# A nanobody against a Cetobacterium phosphatase domain

The target is a phosphotyrosine protein phosphatase I domain-containing protein from Cetobacterium.

Target sequence: MKTIAFVCRGNSFKSIICERFAKELTNDFIIVSAGTNPAEKVNDDGAKIMKAKSLSMSNYKPHSLDELPQNIDYLVKMGCAVECPFVPAKETIDFDMDKYPANTFEEKELIVNLLEKKVKEFIKSITK

The site centers on the target's loop from Cys80 to Lys90 and the strand from Glu91 to Ile93, with a neighboring strand and helices at its edges. The binder is a nanobody, numbered sequentially along its chain rather than by an antibody scheme.

Starting nanobody: QVQLQESGGGSVQAGGSLTLSCAASGYTFKITKMGWFRQAPGKENEGVAAIIIDDGRTTYADSVKGRFTISRDNAKDTVYLRMNSLKPEDTAIYYCASLTSIGGTGRYRQYWGQGTQVTVSS

Modelled complex:
């Protein structure tokens, strides 16, 4: 069974929400997420947005990179594929999401909607 | 497909120096980043140093800062790891790795060498 890891800085918003979406879309992969500098909890606005989509974040918490499994097939980064620490994986995918502002609730909603689309397209691209 | 060939490993006494080389060949896409990892007996892989090929930015593990230097020779598609002031704790298999763009936006493949042993005795 192949492993997908979603990584961002805090693992409180972008990467952890990707994990939640991916787990909803498939049971065929080991799906995890982590951060280079993990926050203490899931972003409150992110959790509210996901709850409104009926996708609870209550069982999710940020993790550090050293909690990732050793064998990663797909490493998905949010915008630092070259600049961020080198994490062993077969493939690295850059969703290029860090360029979008996240200062307001509405901006976070836009980001979450884009993440849903990117995760759906990504899962479809690696599923036969 | 990228092929990576490490060389320069060996045995030295503590305080000594070694330089590892990693030559890349056989690729049709651009290598964007190269780096070194190490695995000591009973330990997980640890990133040691990396260099971004286009602009030369480098990163180092805290445990090797000030002692190790990564550098590149883009004309030879080769990176080097100069290791000074070696300690017994640096004993490990050292692996070269590359991050290679695979022709699409946002897709990269990682390639790994077979490793070279570095042994530092007291």
């Amino acid at each position: 069974m192949k492993t997908i890891a979603f990584v961002c800085r805090g693992n409180s918003f972008k990467s952890i929400i990707c994990e939640r979406f991916a787990k909803e879309l498939t049971n065929d992969f080991i799906i995890v997420s982590a951060g280079t500098n993990p926050a203490e909890k899931v972003n409150d606005d992110g959790a509210k947005i996901m709850k409104a989509k009926s996708l609870s974040m209550s069982n999710y918490k940020p993790h550090s990179l050293d909690e990732l499994p050793q064998n990663i097939d797909y490493l998905v980064k949010m915008g630092c594929a070259v600049e961020c620490p080198f994490v062993p994986a077969k493939e690295t995918i850059d969703f290029d999401m860090d360029k979008y502002p996240a200062n307001t609730f509405e901006e976070k909603e836009l980001i979450v909607n884009l993440l849903e689309k990117k995760v759906k397209e990504f899962i479809k691209s690696i599923t036969k | 497909q990228v092929q990576l060939q490490e060389s320069g490993g060996g045995s030295v006494q503590a305080g000594g120096s070694l330089t590892l080389s990693c030559a890349a060949s056989g690729y049709t896409f651009k290598i964007t980043k190269m780096g070194w990892f190490r695995q000591a007996p009973g330990k997980e892989n640890e990133g040691v140093a990396a260099i971004i090929i286009d602009d030369g930015r480098t990163t180092y593990a805290d445990s090797v800062k000030g002692r190790f230097t990564i550098s590149r020779d883009n004309a030879k598609d080769t990176v080097y790891l100069r290791m000074n002031s070696l300690k017994p704790e640096d004993t490990a298999i050292y692996y070269c790795a590359s991050l290679t763009s695979i022709g699409g936006t946002g897709r990269y493949r990682q390639y790994w060498g077979q490793g070279t042993q570095v042994t530092v005795s007291s």

Every structure and outcome here is computed, and none has been measured. All substitutions are in the binder, and each mutant is compared with the baseline, the best design so far.

## CDR2 and CDR3 along the loop and strand

Does the mutant carrying Thr59→Phe, Ser101→Pro and Tyr108→Glu weaken binding?

Prediction: No, it strengthens it greatly. In CDR2, Phe59 packs against target Val82, where threonine had no steady contact. In CDR3, Glu108 gives up tyrosine's packing on target Ala81, Val82 and Thr92 but keeps the backbone hydrogen bond to Thr92. Position 101 has no steady contact before or after. Binder Ala50 gains target Phe86, while binder Lys33 loses its hydrogen bonds to the loop and sits near target Lys77. The new hydrophobic contacts may help, though no substitution can be credited alone. This mutant becomes the baseline.

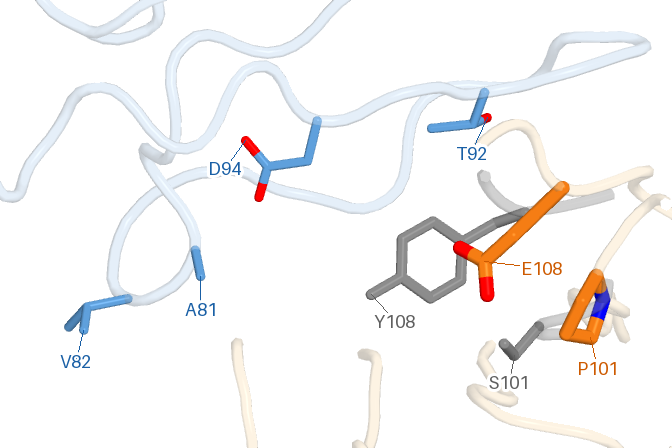
Tyr108→Glu and Ser101→Pro with target Ala81, Val82, Thr92 and Asp94; old side chains are gray, new ones orange and target residues blue. Here and below, any dashes link polar atoms that lie close in one sampled model; the discussion ignores those that don't recur across predictions.

Compared with the baseline, do Phe59→Thr and Glu108→Met improve binding?

Prediction: No, binding declines sharply. Thr59 only grazes target Glu83 in place of the ring's packing on Val82, while Met108 keeps the backbone bond to target Thr92. Binder Arg107 also loses target Tyr74 and Ser125. Removing the ring is a plausible cause, but the methionine may contribute.

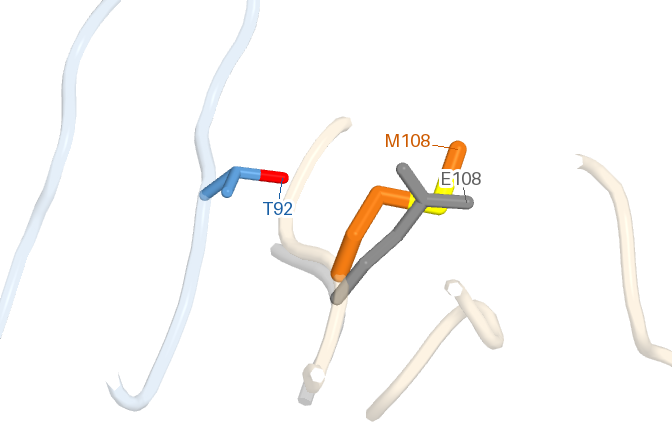
Glu108→Met beside target Thr92.

## CDR3 around position 107

With Gly106→Leu and Arg107→Ile, is binding increased, decreased or unchanged?

Prediction: Greatly decreased, with no reliable pose. In the baseline, Gly106 brushes the target strand. Arg107 packs against target Tyr74, Ile93 and Ile126, forms a salt bridge with Glu91 and hydrogen-bonds to Ser125. Isoleucine can supply neither polar interaction, and leucine may restrict a backbone that glycine leaves flexible.

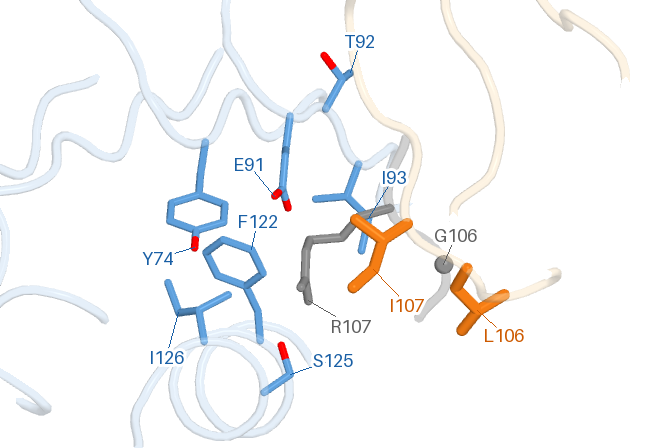
Arg107→Ile and Gly106→Leu laid onto the baseline pose, near target Tyr74, Glu91, Ile93 and Ser125.

Is the mutant with Arg107→Leu and Gln110→His an upgrade for binding?

Prediction: No, it is a large downgrade. Leu107 still packs on target Tyr74 and Ile93 but loses the salt bridge, the hydrogen bond and Ile126. His110 packs more widely than glutamine, from target Phe86 to Thr92, yet drops the hydrogen bonds to Thr92 and the Val87 backbone. Extra packing apparently does not repay the lost polar contacts.

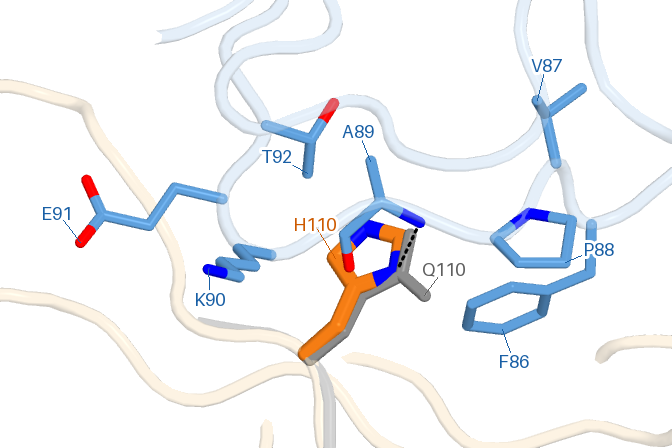
Gln110→His beside target Phe86 through Thr92.

Do Phe59→Tyr, Arg107→Lys and Glu108→Thr weaken binding?

Prediction: Yes, severely, and the model cannot place the mutant with confidence. Lysine keeps the charge but lacks arginine's broad guanidinium group, so it may not serve target Glu91 and Ser125 together. Tyrosine adds a hydroxyl to the ring that meets target Val82, and threonine puts a branched side chain where the backbone pairs with target Thr92. Any of these could be responsible.

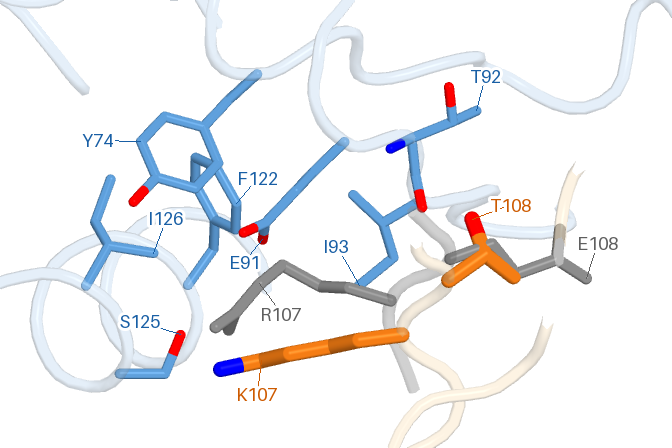
Arg107→Lys and Glu108→Thr laid onto the baseline pose, near target Glu91, Thr92 and Ser125.

Does binding improve on the baseline with Gly106→Asn, Arg107→Phe and Glu108→Leu?

Prediction: No, it falls steeply, and the binder adopts a different pose. Asn106 makes a backbone hydrogen bond to target Lys118. Phe107 lies against target Ile93, Phe95, Lys118, Glu121 and Phe122, without the Glu91 salt bridge. Leu108 pairs its backbone with target Asp94 instead of Thr92. This suggests that the original segment helps set where CDR3 sits along the strand.

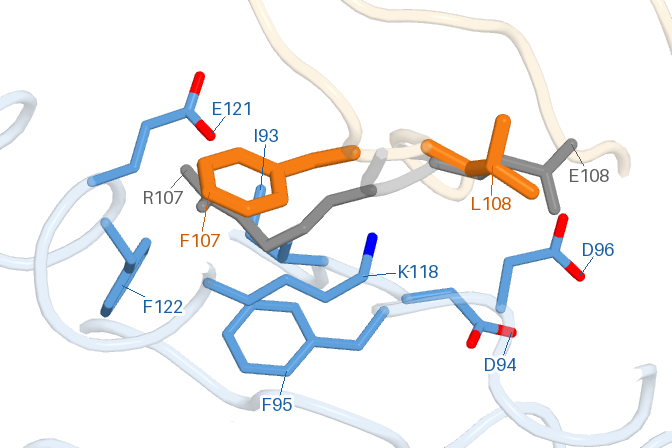
Arg107→Phe and Glu108→Leu with the old binder laid onto the new pose, near target Ile93, Asp94, Phe95 and Phe122.

## The face opposite target Phe86

How do Arg57→Ile, Leu99→Asp and Glu108→Ser affect binding: is it increased, decreased or unchanged?

Prediction: Decreased, by a wide margin. Position 57 has no steady contact with either side chain, and Ser108 keeps the backbone bond to target Thr92. Leu99 only skims that threonine, whereas Asp99 lies against target Phe86. Burying a carboxylate beside a hydrophobic ring could be costly, but the contacts offer no firm explanation.

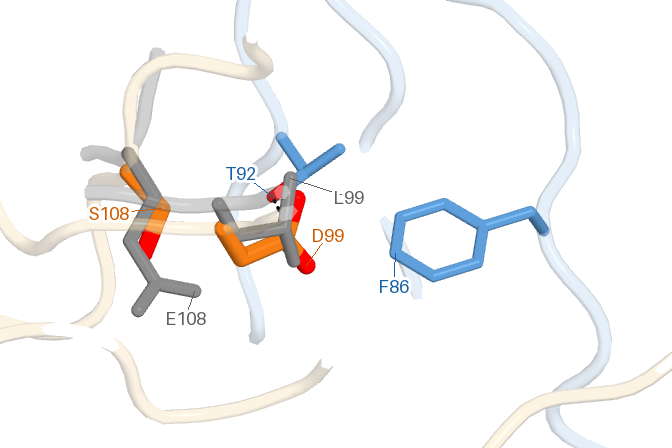
Glu108→Ser and Leu99→Asp with target Thr92 and Phe86.

Are Ala50→Leu and Ala97→Trp an upgrade over the baseline?

Prediction: No, they are a major downgrade, and no dependable pose emerges. Both alanines, one in CDR2 and one in CDR3, pack against target Phe86. The replacements are hydrophobic too, but much larger, so one or both probably occupy space that the target's ring needs.

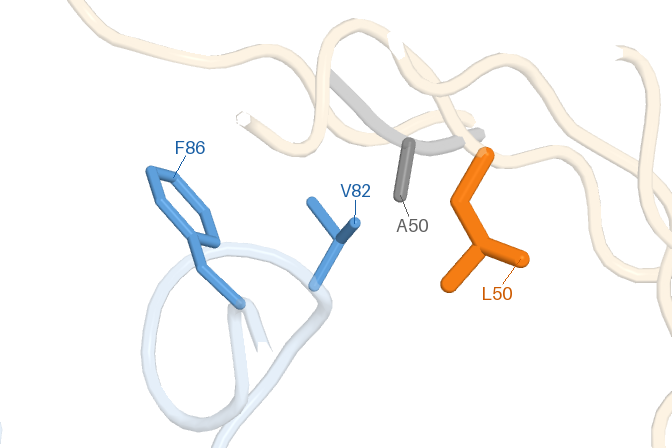
Ala50→Leu near target Val82 and Phe86.

Do Lys33→Met and Thr100→Val weaken binding?

Prediction: No, they strengthen it. In CDR1, Lys33 sits near the like charge of target Lys77, whereas neutral Met33 packs against target Cys84 and Phe86. Position 100 makes no steady contact either way. Binder Phe37 gains target Val87, binder Arg57 hydrogen-bonds to the target Cys80 backbone, and binder Phe59 reaches target Glu83, although binder Ala97 leaves Phe86. Trading repulsion for hydrophobic packing is the likely benefit, but valine could act indirectly. This mutant becomes the baseline, on top of the Phe59, Pro101 and Glu108 already adopted.

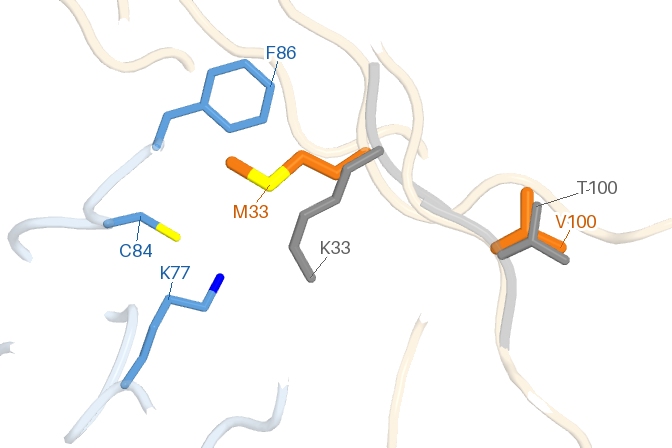
Lys33→Met and Thr100→Val with target Lys77, Cys84 and Phe86.

Does the version with Gly35→Lys and Arg109→Thr bind better than the baseline?

Prediction: No, binding drops heavily and the pose is uncertain. Gly35 sits at the fringe of target Phe86, where a long, charged side chain may not fit. Arg109 forms a salt bridge with target Glu91 that threonine cannot reproduce. Either change could account for the loss.

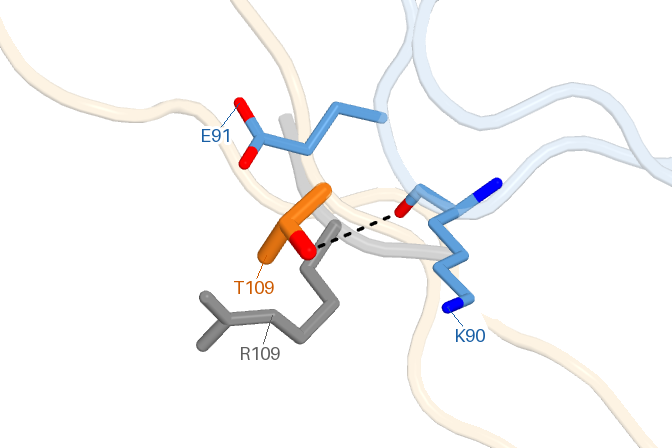
Arg109→Thr beside target Lys90 and Glu91.

## CDR2 and the loop around target Cys84

With Phe59→Met, Gly106→Pro and Glu108→Tyr, does binding increase, decrease or stay unchanged?

Prediction: It decreases substantially. Phe59 packs on target Glu83 and Cys84 in this baseline, but Met59 finds no steady partner. Pro106 adds a backbone hydrogen bond to target Asp94, and Tyr108 adds packing on target Thr92. Meanwhile binder Met33 loses target Cys84, and binder Phe37 loses target Phe86 and Val87. Gains along the strand seem unable to offset a looser hold on the loop.

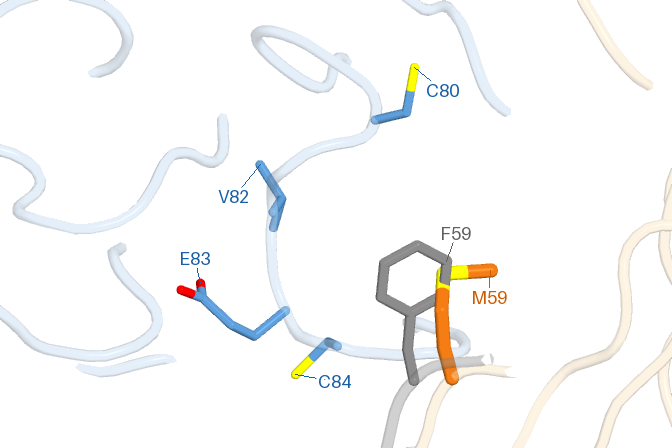
Phe59→Met near target Cys80, Val82, Glu83 and Cys84.

Is the combination of Asp54→Glu, Arg57→Lys and Phe59→Thr an upgrade?

Prediction: No, it is a steep downgrade. Position 54 has no steady contact in either form. Lys57 packs on target Val82 but lacks arginine's hydrogen bonds to the target backbone at Cys80 and Ala81. Thr59 also turns to Val82, packing on it and bonding to its backbone, in place of the ring's contacts with Glu83 and Cys84. Binder Met33 again loses Cys84, so the new contacts appear to be a poor exchange.

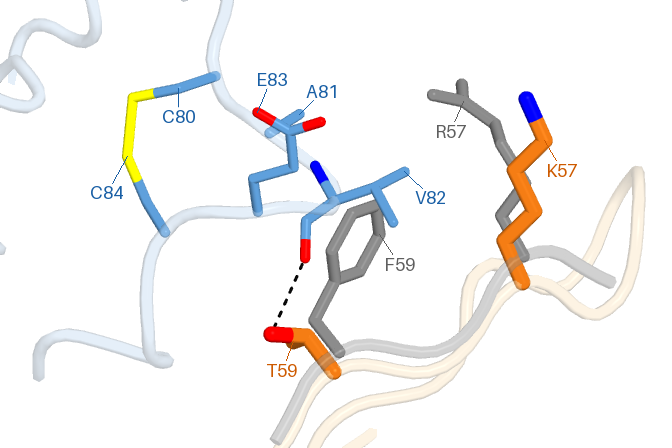
Phe59→Thr and Arg57→Lys beside target Cys80 through Cys84.

Do Asp54→Glu, Phe59→Thr and Glu108→Met weaken binding?

Prediction: Yes, considerably. Glu54 has no steady partner, Thr59 scarcely reaches target Cys84, and Met108 adds packing on target Thr92. Binder Arg57 is retained yet loses its bond to target Cys80, while binder Met33 and Phe37 lose target Cys84 and Val87, respectively. The ring at 59 may help hold the loop where these other residues can reach it.

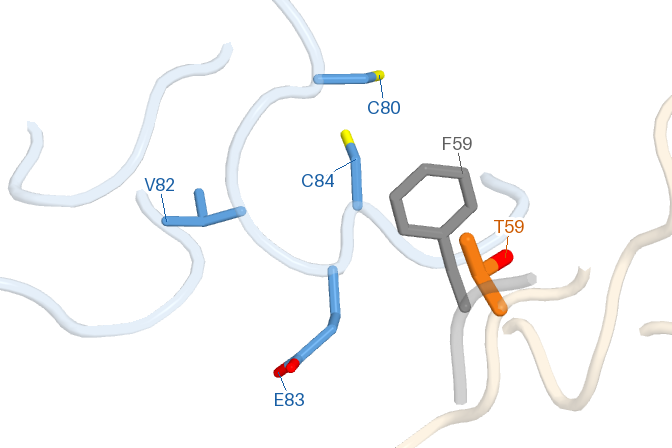
Phe59→Thr near target Cys80, Val82, Glu83 and Cys84.

## CDR1 and CDR3 across the site

Relative to the baseline, is binding improved by Gly35→Tyr and Arg107→Trp?

Prediction: No, it is much reduced. Tyr35 packs on target Phe86, which glycine only brushes, but binder Met33 loses that contact. Trp107 covers target Tyr74, Glu91, Ile93, Phe122 and Ile126, without the salt bridge or the Ser125 hydrogen bond. Even a new salt bridge from binder Glu108 to target Lys77 does not rescue the mutant. Bulk seems no substitute for arginine's polar tip, though tyrosine may also crowd the loop.

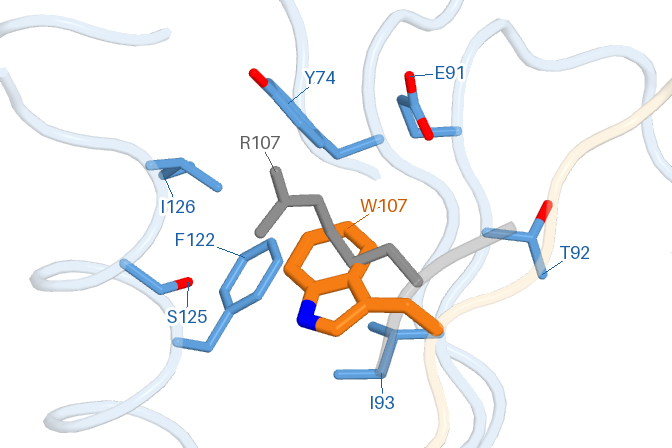
Arg107→Trp among target Tyr74, Glu91, Ile93, Phe122, Ser125 and Ile126.

Do Gly106→Ile, Arg107→Leu and Glu108→Tyr leave binding increased, decreased or unchanged?

Prediction: Strongly decreased. Ile106 packs on target Ile93, and Tyr108 packs on target Thr92 while keeping its backbone bond. Of arginine's partners, Leu107 retains only Ile93. Farther away, binder Arg57 loses target Cys80 and binder Gln110 loses target Pro88. A more hydrophobic CDR3 appears ill suited to a patch that mixes nonpolar residues with charged and polar ones.

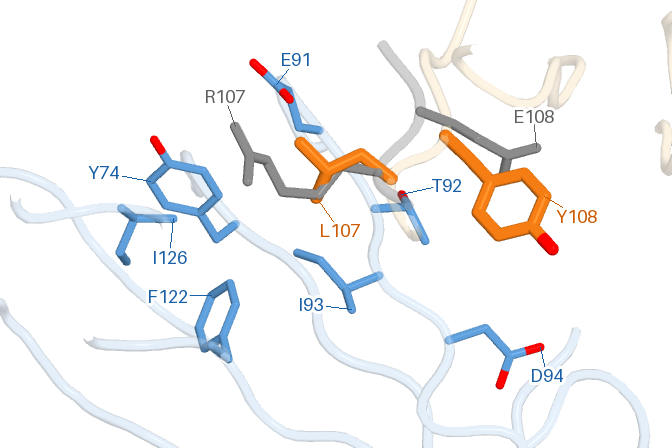
Arg107→Leu and Glu108→Tyr near target Tyr74, Glu91, Thr92 and Ile93.

Is the mutant with Met33→Lys and Phe59→Thr an upgrade over the baseline?

Prediction: No, it is a large downgrade. Lys33 still packs on target Phe86 but loses Cys84 and again approaches target Lys77. Thr59 only skims target Glu83, Cys84 and Pro85. Binder Phe37 loses target Val87, and binder Arg57 loses target Cys80. Both repulsion and poorer packing fit this result, and their shares cannot be separated.

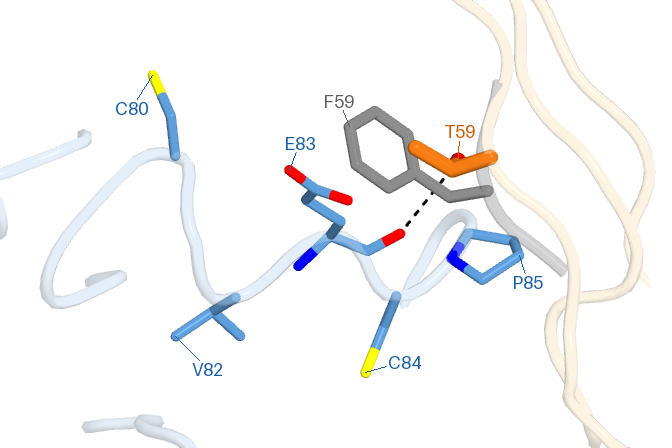
Phe59→Thr beside target Val82, Glu83, Cys84 and Pro85.

## What this target wants from a binder

The best design carries Lys33→Met, Thr59→Phe, Thr100→Val, Ser101→Pro and Tyr108→Glu. It is predicted to bind far better than the starting nanobody, with a confidently modelled interface.

Final nanobody: QVQLQESGGGSVQAGGSLTLSCAASGYTFKITMMGWFRQAPGKENEGVAAIIIDDGRTFYADSVKGRFTISRDNAKDTVYLRMNSLKPEDTAIYYCASLVPIGGTGRERQYWGQGTQVTVSS

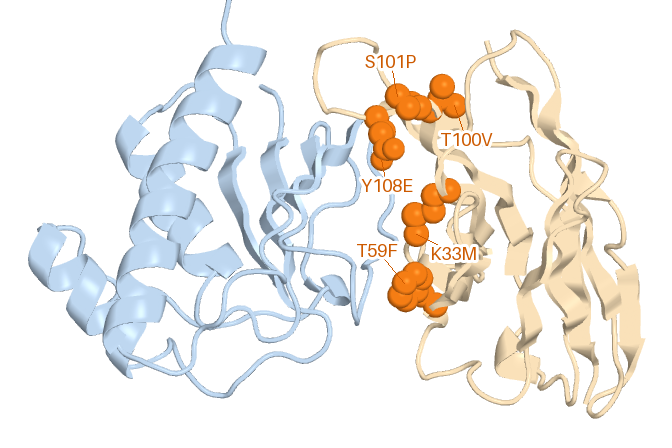
The whole final complex, with the target pale blue, the binder pale orange and side chains that differ from the start as orange spheres.

Every mutant combines substitutions, so preferences at single positions are inferences. Against the target's loop, the predictions favor a hydrophobic face on the binder: Phe59 on Glu83 and Cys84, neutral Met33 on Cys84 and Phe86, and framework Phe37 and Trp112 around Pro88. They favor small residues at binder positions 35, 50 and 97, leaving room for target Phe86, and Arg57 for bonding to the loop's backbone.

Along the target's strand, they favor binder Arg107, which combines packing, a salt bridge to Glu91 and a hydrogen bond to Ser125. Binder Arg109 also pairs with Glu91, and binder Gln110 bonds to the backbone leading into the strand. Glycine is favored at 106 and glutamate at 108, although the latter's backbone contact with target Thr92 does not explain that preference.

The predictions argue against placing positive charge near target Lys77, adding bulk or charge around target Phe86, replacing the binder's Phe59, and exchanging its CDR3 polar contacts for extra packing.